Reading a minibinder's interface with RimI

The target is the ribosomal protein S18 acetylase RimI from Geodermatophilaceae: MREESEEPDLRWRTADAADLPFIQVAELDYIRAHEPDQEAAWLAVVDRNRQLWAENLERTTVAEVGGTPVGYGMWAVLEGVATVVTLHVAPAHRRSGLGRRLLDTVGDDARRSGHDVLALGVHRENPARHLYESAGFTLTGEDGDYLLFRRDLDG

The starting binder, with 63 residues: SSSDDDDDELIRRFEELKRRFMAEEREAAEAGDDALAEGLKLLAKRELAAFRFLLQEIERRRQ

A model of the two together, with the target as the first chain:
Amino acid sequence: MREESEEPDLRWRTADAADLPFIQVAELDYIRAHEPDQEAAWLAVVDRNRQLWAENLERTTVAEVGGTPVGYGMWAVLEGVATVVTLHVAPAHRRSGLGRRLLDTVGDDARRSGHDVLALGVHRENPARHLYESAGFTLTGEDGDYLLFRRDLDG
Amino acid sequence: SSSDDDDDELIRRFEELKRRFMAEEREAAEAGDDALAEGLKLLAKRELAAFRFLLQEIERRRQ
């Protein structure tokens, strides 16, 4: 399947503090596109979200093409549960399978860190739901407008 | 037993976390800061959702 060959300059690295503006812009772009009525609320707590992201940079994988960040996946331990807290693929790269690869990389990192489950919540209107289902996540419940998913991580 | 003690501790942590989020939300609403009150609800959903997953596992084991 040559059409699905890896991007020639695709590279993977762990995030650092210089990636925080990229994460914040990507998150704001998502809110404006898919949850615009939540923008004021999101901005009111953006500093707390930035703190969460800063605390979890070591659990964050950045995908680069030609030296330019084009996506990332971050997991955190929330109350003892490994949880995907933000995931992004730049629009130009969404047809390339990058989102699934980022989820696999995040899952491998969580497994190597001793976790056997990866959880996430996603807004019911977020099209990434299909990505999570295709990546082996299963629906476990709902909390308001959010769907709760889990994936068992093989050791 | 130690397993029941661990489950009881998790339930206590959930209730304490929930009380703290509700207090912050109330304080913001009483101050008239509706954006902050709603933003605090968004943060709480993420944390409480992780706890809800763990509580579901406790319930499942009891069956």
């Amino acid at each position: 399947m040559r059409e699905e060959s890896e991007e020639p300059d695709l590279r993977w690295r762990t995030a650092d503090a210089a990636d925080l503006p990229f994460i914040q812009v990507a998150e704001l772009d998502y809110i404006r596109a898919h949850e615009p009525d939540q923008e004021a609320a999101w901005l009111a707590v953006v500093d707390r979200n930035r703190q969460l992201w800063a605390e979890n940079l070591e659990r964050t994988t950045v995908a680069e093409v030609g030296g330019t960040p084009v996506g990332y996946g971050m997991w955190a331990v929330l109350e003892g549960v490994a949880t995907v807290v933000t995931l992004h693929v730049a629009p130009a790269h969404r047809r390339s399978g990058l989102g699934r690869r980022l989820l696999d990389t995040v899952g491998d990192d969580a497994r190597r860190s001793g976790h056997d489950v990866l959880a996430l919540g996603v807004h019911r209107e977020n099209p990434a739901r299909h990505l999570y289902e295709s990546a082996g996540f299963t629906l476990t419940g709902e909390d308001g407008d959010y769907l709760l998913f889990r994936r068992d991580l093989d050791g | 037993s130690s397993s029941d003690d661990d489950d009881d501790e998790l339930i206590r942590r959930f209730e304490e976390l929930k009380r703290r989020f509700m207090a912050e939300e109330r304080e913001a609403a009483e101050a008239g800061d509706d954006a902050l009150a709603e933003g605090l609800k968004l943060l709480a959903k993420r944390e409480l959702a992780a706890f809800r997953f763990l509580l579901q596992e406790i319930e499942r084991r009891r069956q």

The binder's second helix lies across a target helix (A40 to N49) and a group of strands (including L78, V81, Y146 and L148). Its first helix reaches target R48 and the loop residue E79. Structures and outcomes all come from computational prediction, not measurement. Every edit is to the binder, and each mutant is built from and compared with the template, the best design so far.

1. Problem: L40 grazes target V45 and R48, and L43 rests against both. What do L40Y and L43W do? Solution: The modelled interaction gets weaker, and the template stays. The mutant has no reliable placement, so crowding of the target helix by aromatic rings is only a guess.

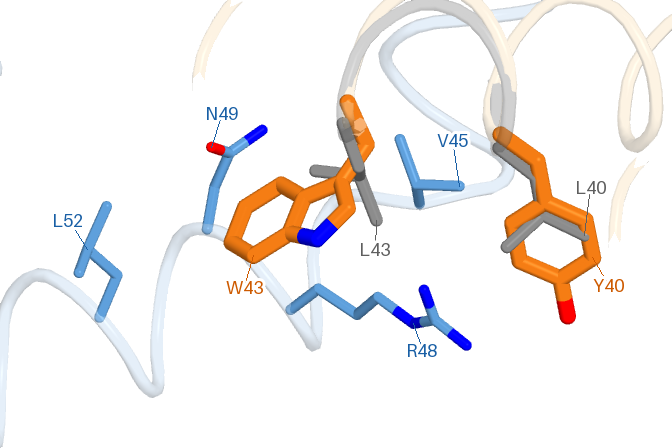
L40Y and L43W near target V45 and R48, with old side chains gray, new ones orange and target residues blue. The close-ups each come from a single predicted structure, whose polar contacts are dashed; some don't hold up in repeat predictions, and the text doesn't count them.

2. Problem: L36 leans on target A44, while G39 skims target A41 and V45. How do L36Y and G39T fare? Solution: The modelled interaction becomes much weaker, and both are dropped. No dependable pose emerges; perhaps there is no room for a side chain at 39.

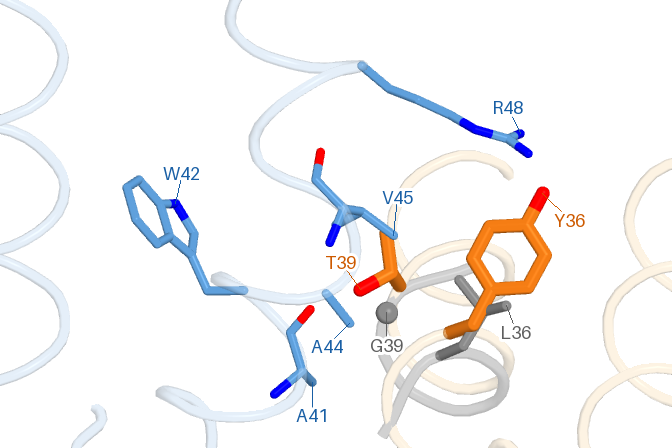
L36Y and G39T, laid onto the template's pose, near target A41, A44 and V45.

3. Problem: L42 only brushes target Q38, A41 and W42, and A49 hardly reaches target L148. What follows from L42M and A49L? Solution: The modelled interaction gets stronger, making this the template. M42 settles against target A41 and W42, L49 meets target L120, G121 and L148, and binder R52 gains target D143. Both edits plausibly fill spare space with nonpolar surface, though their shares cannot be separated.

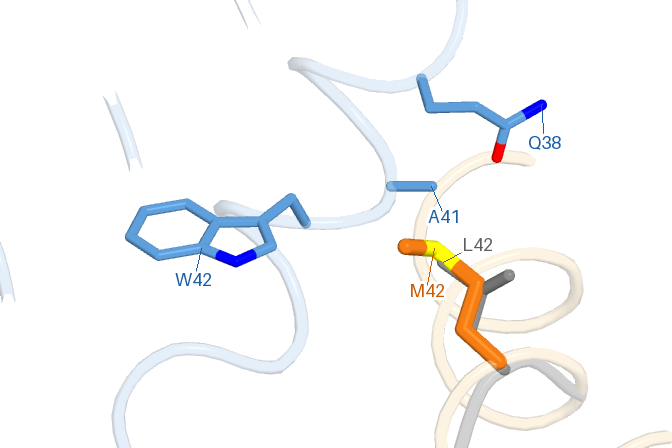
L42M beside target Q38, A41 and W42.

4. Problem: E24 forms a salt bridge with target R48; R46 hydrogen-bonds to target N49 and touches L52. What about E24R with R46L? Solution: The modelled interaction is essentially unchanged, so the template stands. R24 finds no lasting partner, L46 lies against target L78, and binder L36 leaves target A44. A nonpolar gain may offset the lost polar bonds.

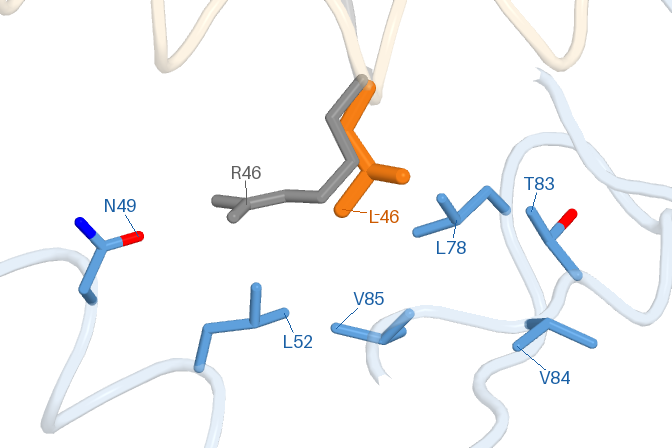
R46L among target N49, L52, L78 and V85.

5. Problem: A35 sits against target A40, and L40 lightly touches target V45 and R48. What happens with A35L and L40M? Solution: A much weaker modelled interaction rules out the pair. The placement is uncertain, but leucine may be too large where two alanines meet.

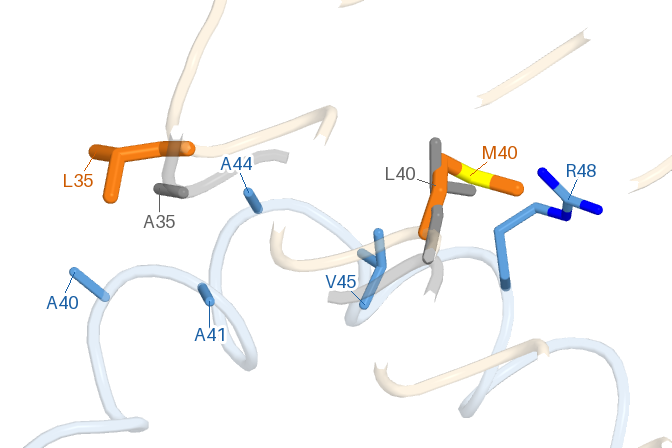
A35L and L40M near target A40, V45 and R48.

6. Problem: E38 contacts target A41, and A50 nestles against target L78 and V81. Where do E38Y and A50L lead? Solution: The modelled interaction gets much weaker, and neither is kept. Without a trustworthy pose, we can only suspect that extra bulk holds the helix off the target.

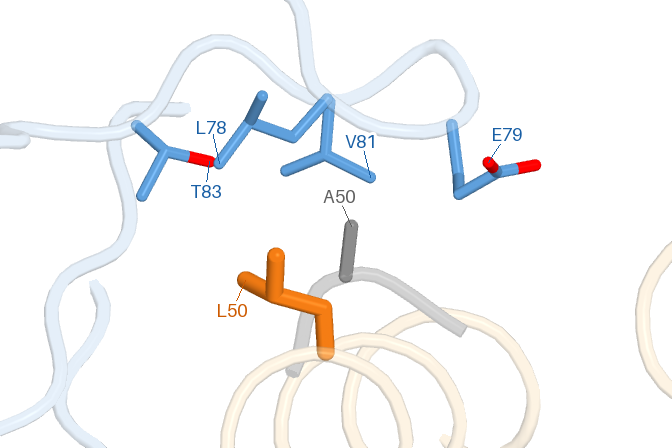
A50L near target L78, E79, V81 and T83.

7. Problem: L17 has no steady partner in this template, while F53 covers target V81, V117 and R150. What do L17M and F53A bring? Solution: The modelled interaction weakens, leaving the template in place. M17 reaches target E79, but A53 merely grazes target A119, and binder L36 loses target A44. Alanine may leave too little nonpolar surface against the strands.

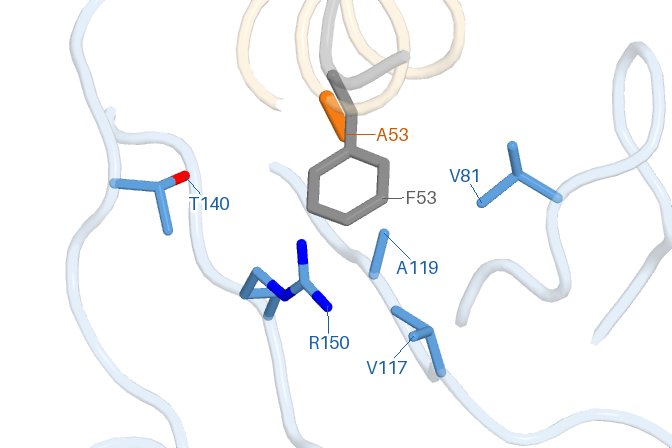
F53A opposite target V81, V117, A119 and R150.

8. Problem: K45 lies along target Y146, and F53 still covers target V81, V117 and R150. What is the effect of K45R with F53V? Solution: This time the modelled interaction is stronger, and the mutant becomes the template. R45 keeps target Y146 and adds a salt bridge to D143. V53 only brushes target A119, and binder L36 again loses target A44. The new charge pair may help, and valine may be a useful intermediate size, but neither is tested alone.

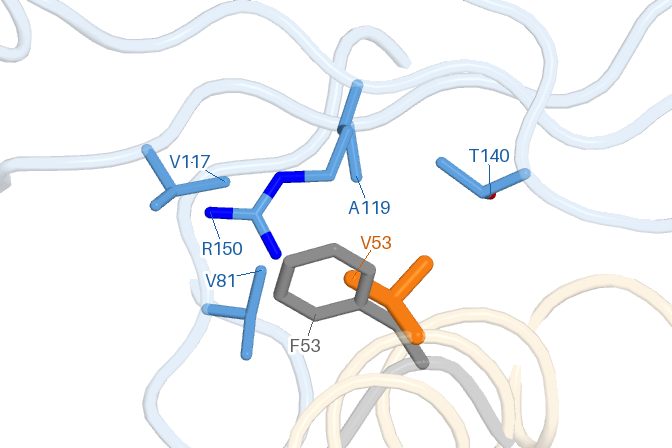
F53V opposite target V81, V117, A119 and R150.

9. Problem: G39 skims target A41 and V45, and R52 rests on target L148. How does the interface take G39M and R52H? Solution: The modelled interaction is far weaker, so both are discarded. The model cannot place the mutant with assurance. Methionine may crowd the target helix, or histidine may lack arginine's reach and charge.

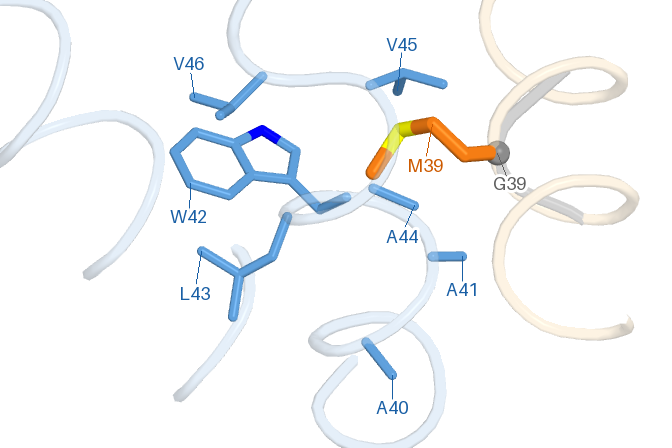
G39M, laid onto the template's pose, near target A41, W42 and V45.

10. Problem: L17 just reaches target E79, and A50 sits against target L78 and V81. What comes of L17V and A50G? Solution: The modelled interaction strengthens, and both carry forward. V17 rests on target E79, while G50 skims target V81 and A119. Binder R20 gains a salt bridge to target E79, binder L49 meets target A119, and binder V53 meets target R150, although binder Q56 loses a hydrogen bond to the target's T140 backbone. Glycine usually destabilizes a helix, but smaller residues may let this one settle closer.

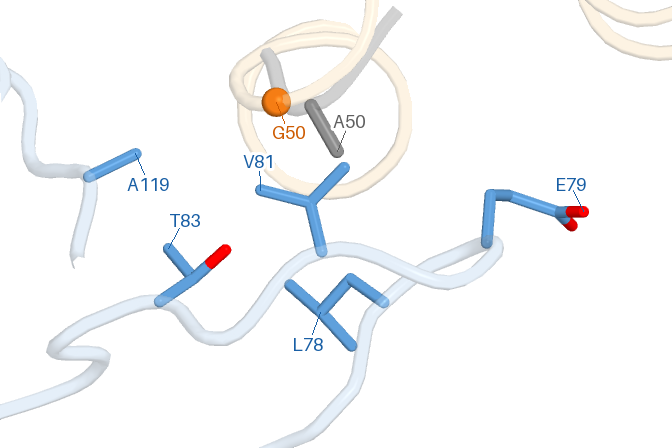
A50G beside target L78, V81 and A119.

11. Problem: E47 sits near the like charge of target E79, and V53 touches target A119 and R150. What results from E47F and V53F? Solution: The modelled interaction gets much weaker, and the template stays. F47 contacts target L52, and F53 spreads over target V81, V117, A119 and R150. Despite further gains nearby, binder V17 and R20 lose target E79, and binder R46 loses target L78. The rings may shift the binder away from that loop.

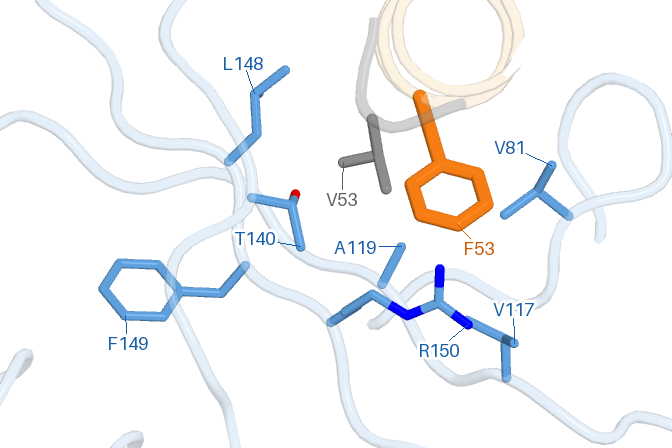
V53F among target V81, V117, A119 and R150.

12. Problem: G39 has slight contact with target A41 and V45, as L40 does with target V45 and R48. What do G39Y and L40W change? Solution: The pair is set aside, with a much weaker modelled interaction. Y39 presses on target A41, W42 and V45 and hydrogen-bonds to W42 and N49; W40 lies on target V45 and R48. Yet binder R20 and E24 lose their salt bridges, and binder A35 leaves target A40. Local bulk seems to pry other contacts apart.

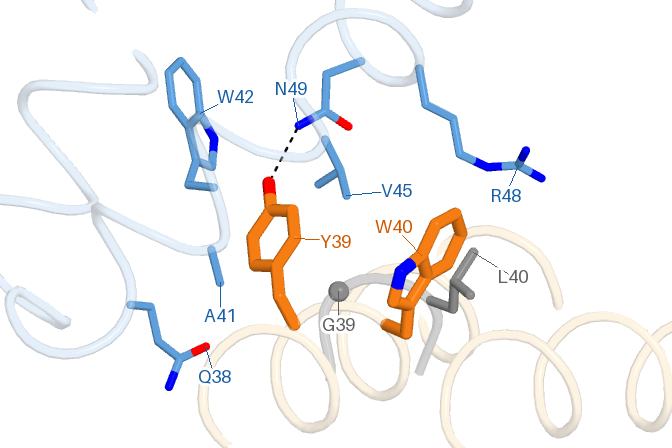
G39Y and L40W against target W42, V45, R48 and N49.

13. Problem: F21 has no regular target contact, while Q56 hydrogen-bonds to target T140 and the backbone of G141 and E142. Do F21D and Q56N matter? Solution: The modelled interaction holds about level, and the template is retained. D21 also has no partner, the shorter N56 touches only target T140, bonding to its backbone, and binder L49 loses target L148. Glutamine's wider network appears dispensable.

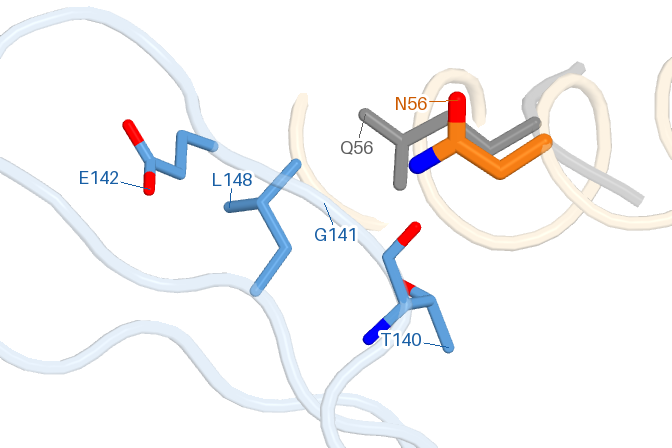
Q56N near target T140, G141 and E142.

14. Problem: L36 grazes target A44 and V45, and Q56 bonds along target T140 to E142. What about L36F with Q56V? Solution: Little changes in the modelled interaction, so neither is adopted. F36 lies against target A44 and V45, while V56 scarcely reaches target T140. Binder L49 and V53 gain target G121 and T140, respectively. Added packing may balance the lost hydrogen bonds, or both positions may matter little.

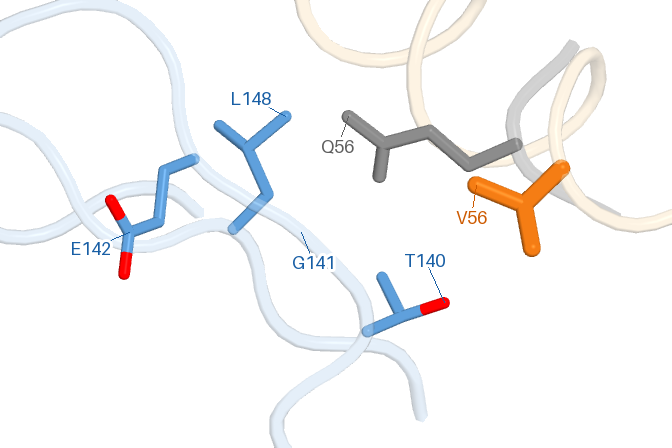
Q56V near target T140, G141 and E142.

15. Problem: L36 brushes target A44 and V45, and L43 rests on target V45 and R48. How do L36E and L43I compare? Solution: The modelled interaction stays much the same, as does the template. Both new residues keep the old contacts. Position 36 is probably exposed enough to accept a charge, and isoleucine resembles leucine in size and chemistry.

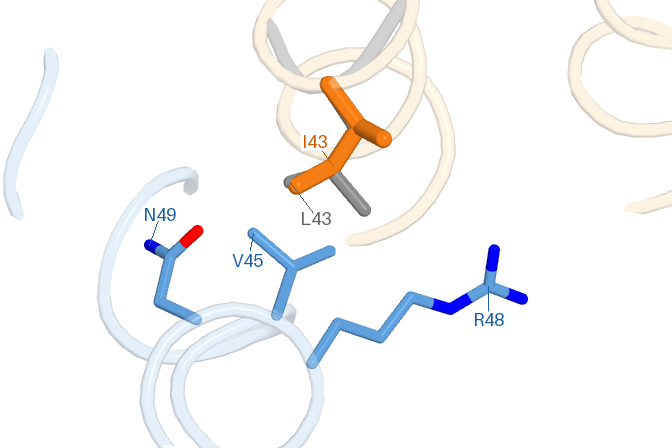
L43I beside target V45, R48 and N49.

16. Problem: R46 hydrogen-bonds to target N49 and touches L52, L78 and V85, while F51 leans on target E79. What do R46W and F51K do? Solution: The modelled interaction gets weaker, and both are dropped. K51 gains a salt bridge and a backbone hydrogen bond with target E79, but W46 only grazes target L78, V84 and V85. Binder Q56 also loses its bond to target G141. The rigid ring may fit this patch poorly.

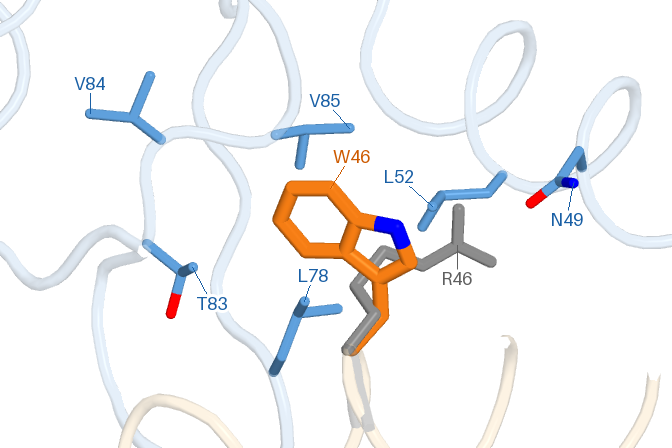
R46W near target N49, L78, V84 and V85.

17. Problem: R46 again meets target N49, L52, L78 and V85, and F51 meets target E79. What happens with R46L and F51M? Solution: A stronger modelled interaction makes this the template. L46 sits on target L78 and V85, and M51 keeps target E79. Leucine plausibly suits that nonpolar patch. Its neutral result in mutant 4 could reflect the accompanying E24R, but the templates differ and F51M may contribute here.

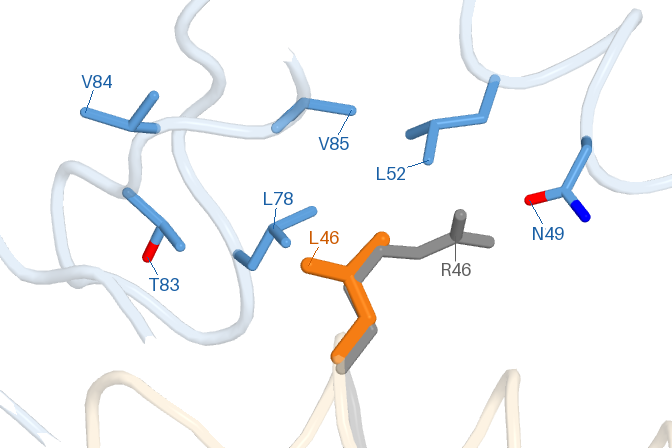
R46L among target N49, L52, L78 and V85.

The best design overall is mutant 17, carrying L17V, L42M, K45R, R46L, A49L, A50G, F51M and F53V. Its modelled interaction is much stronger than the starting binder's, and its interface is predicted with confidence.

Its sequence: SSSDDDDDELIRRFEEVKRRFMAEEREAAEAGDDALAEGLKMLARLELLGMRVLLQEIERRRQ

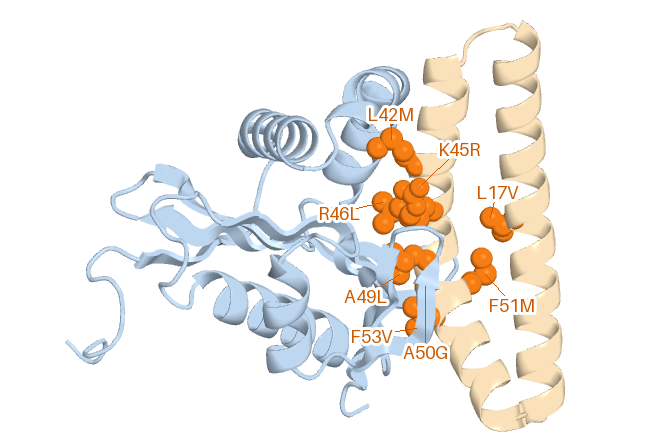
The final complex, target pale blue and binder pale orange, with side chains that differ from the start as orange spheres.

What does this target want? The predictions favor medium-sized nonpolar side chains along the binder's second helix: M42 against target A41 and W42, leucine or isoleucine at 43 against target V45 and R48, L46 on target L78 and V85, and L49 and V53 on the strands around target A119 and L148. They favor glycine at 39 and 50, and alanine at 35, where the surfaces appear to come close.

Around this core, binder R13 and R20 pair with target E79, which binder V17 and M51 also touch. Binder E24 pairs with target R48. In the final model, binder R52 holds the salt bridge to target D143, while binder R45 lies on target Y146. Binder positions 21, 36 and 56 look comparatively tolerant.

The predictions argue against added bulk at 35, 39, 40 and 50, tryptophan at 43 or 46, and phenylalanine at 47 and 53 together. Because edits came in pairs, these warnings about single positions remain inferences. Above all, they disfavor buying a local contact at the cost of the fit elsewhere.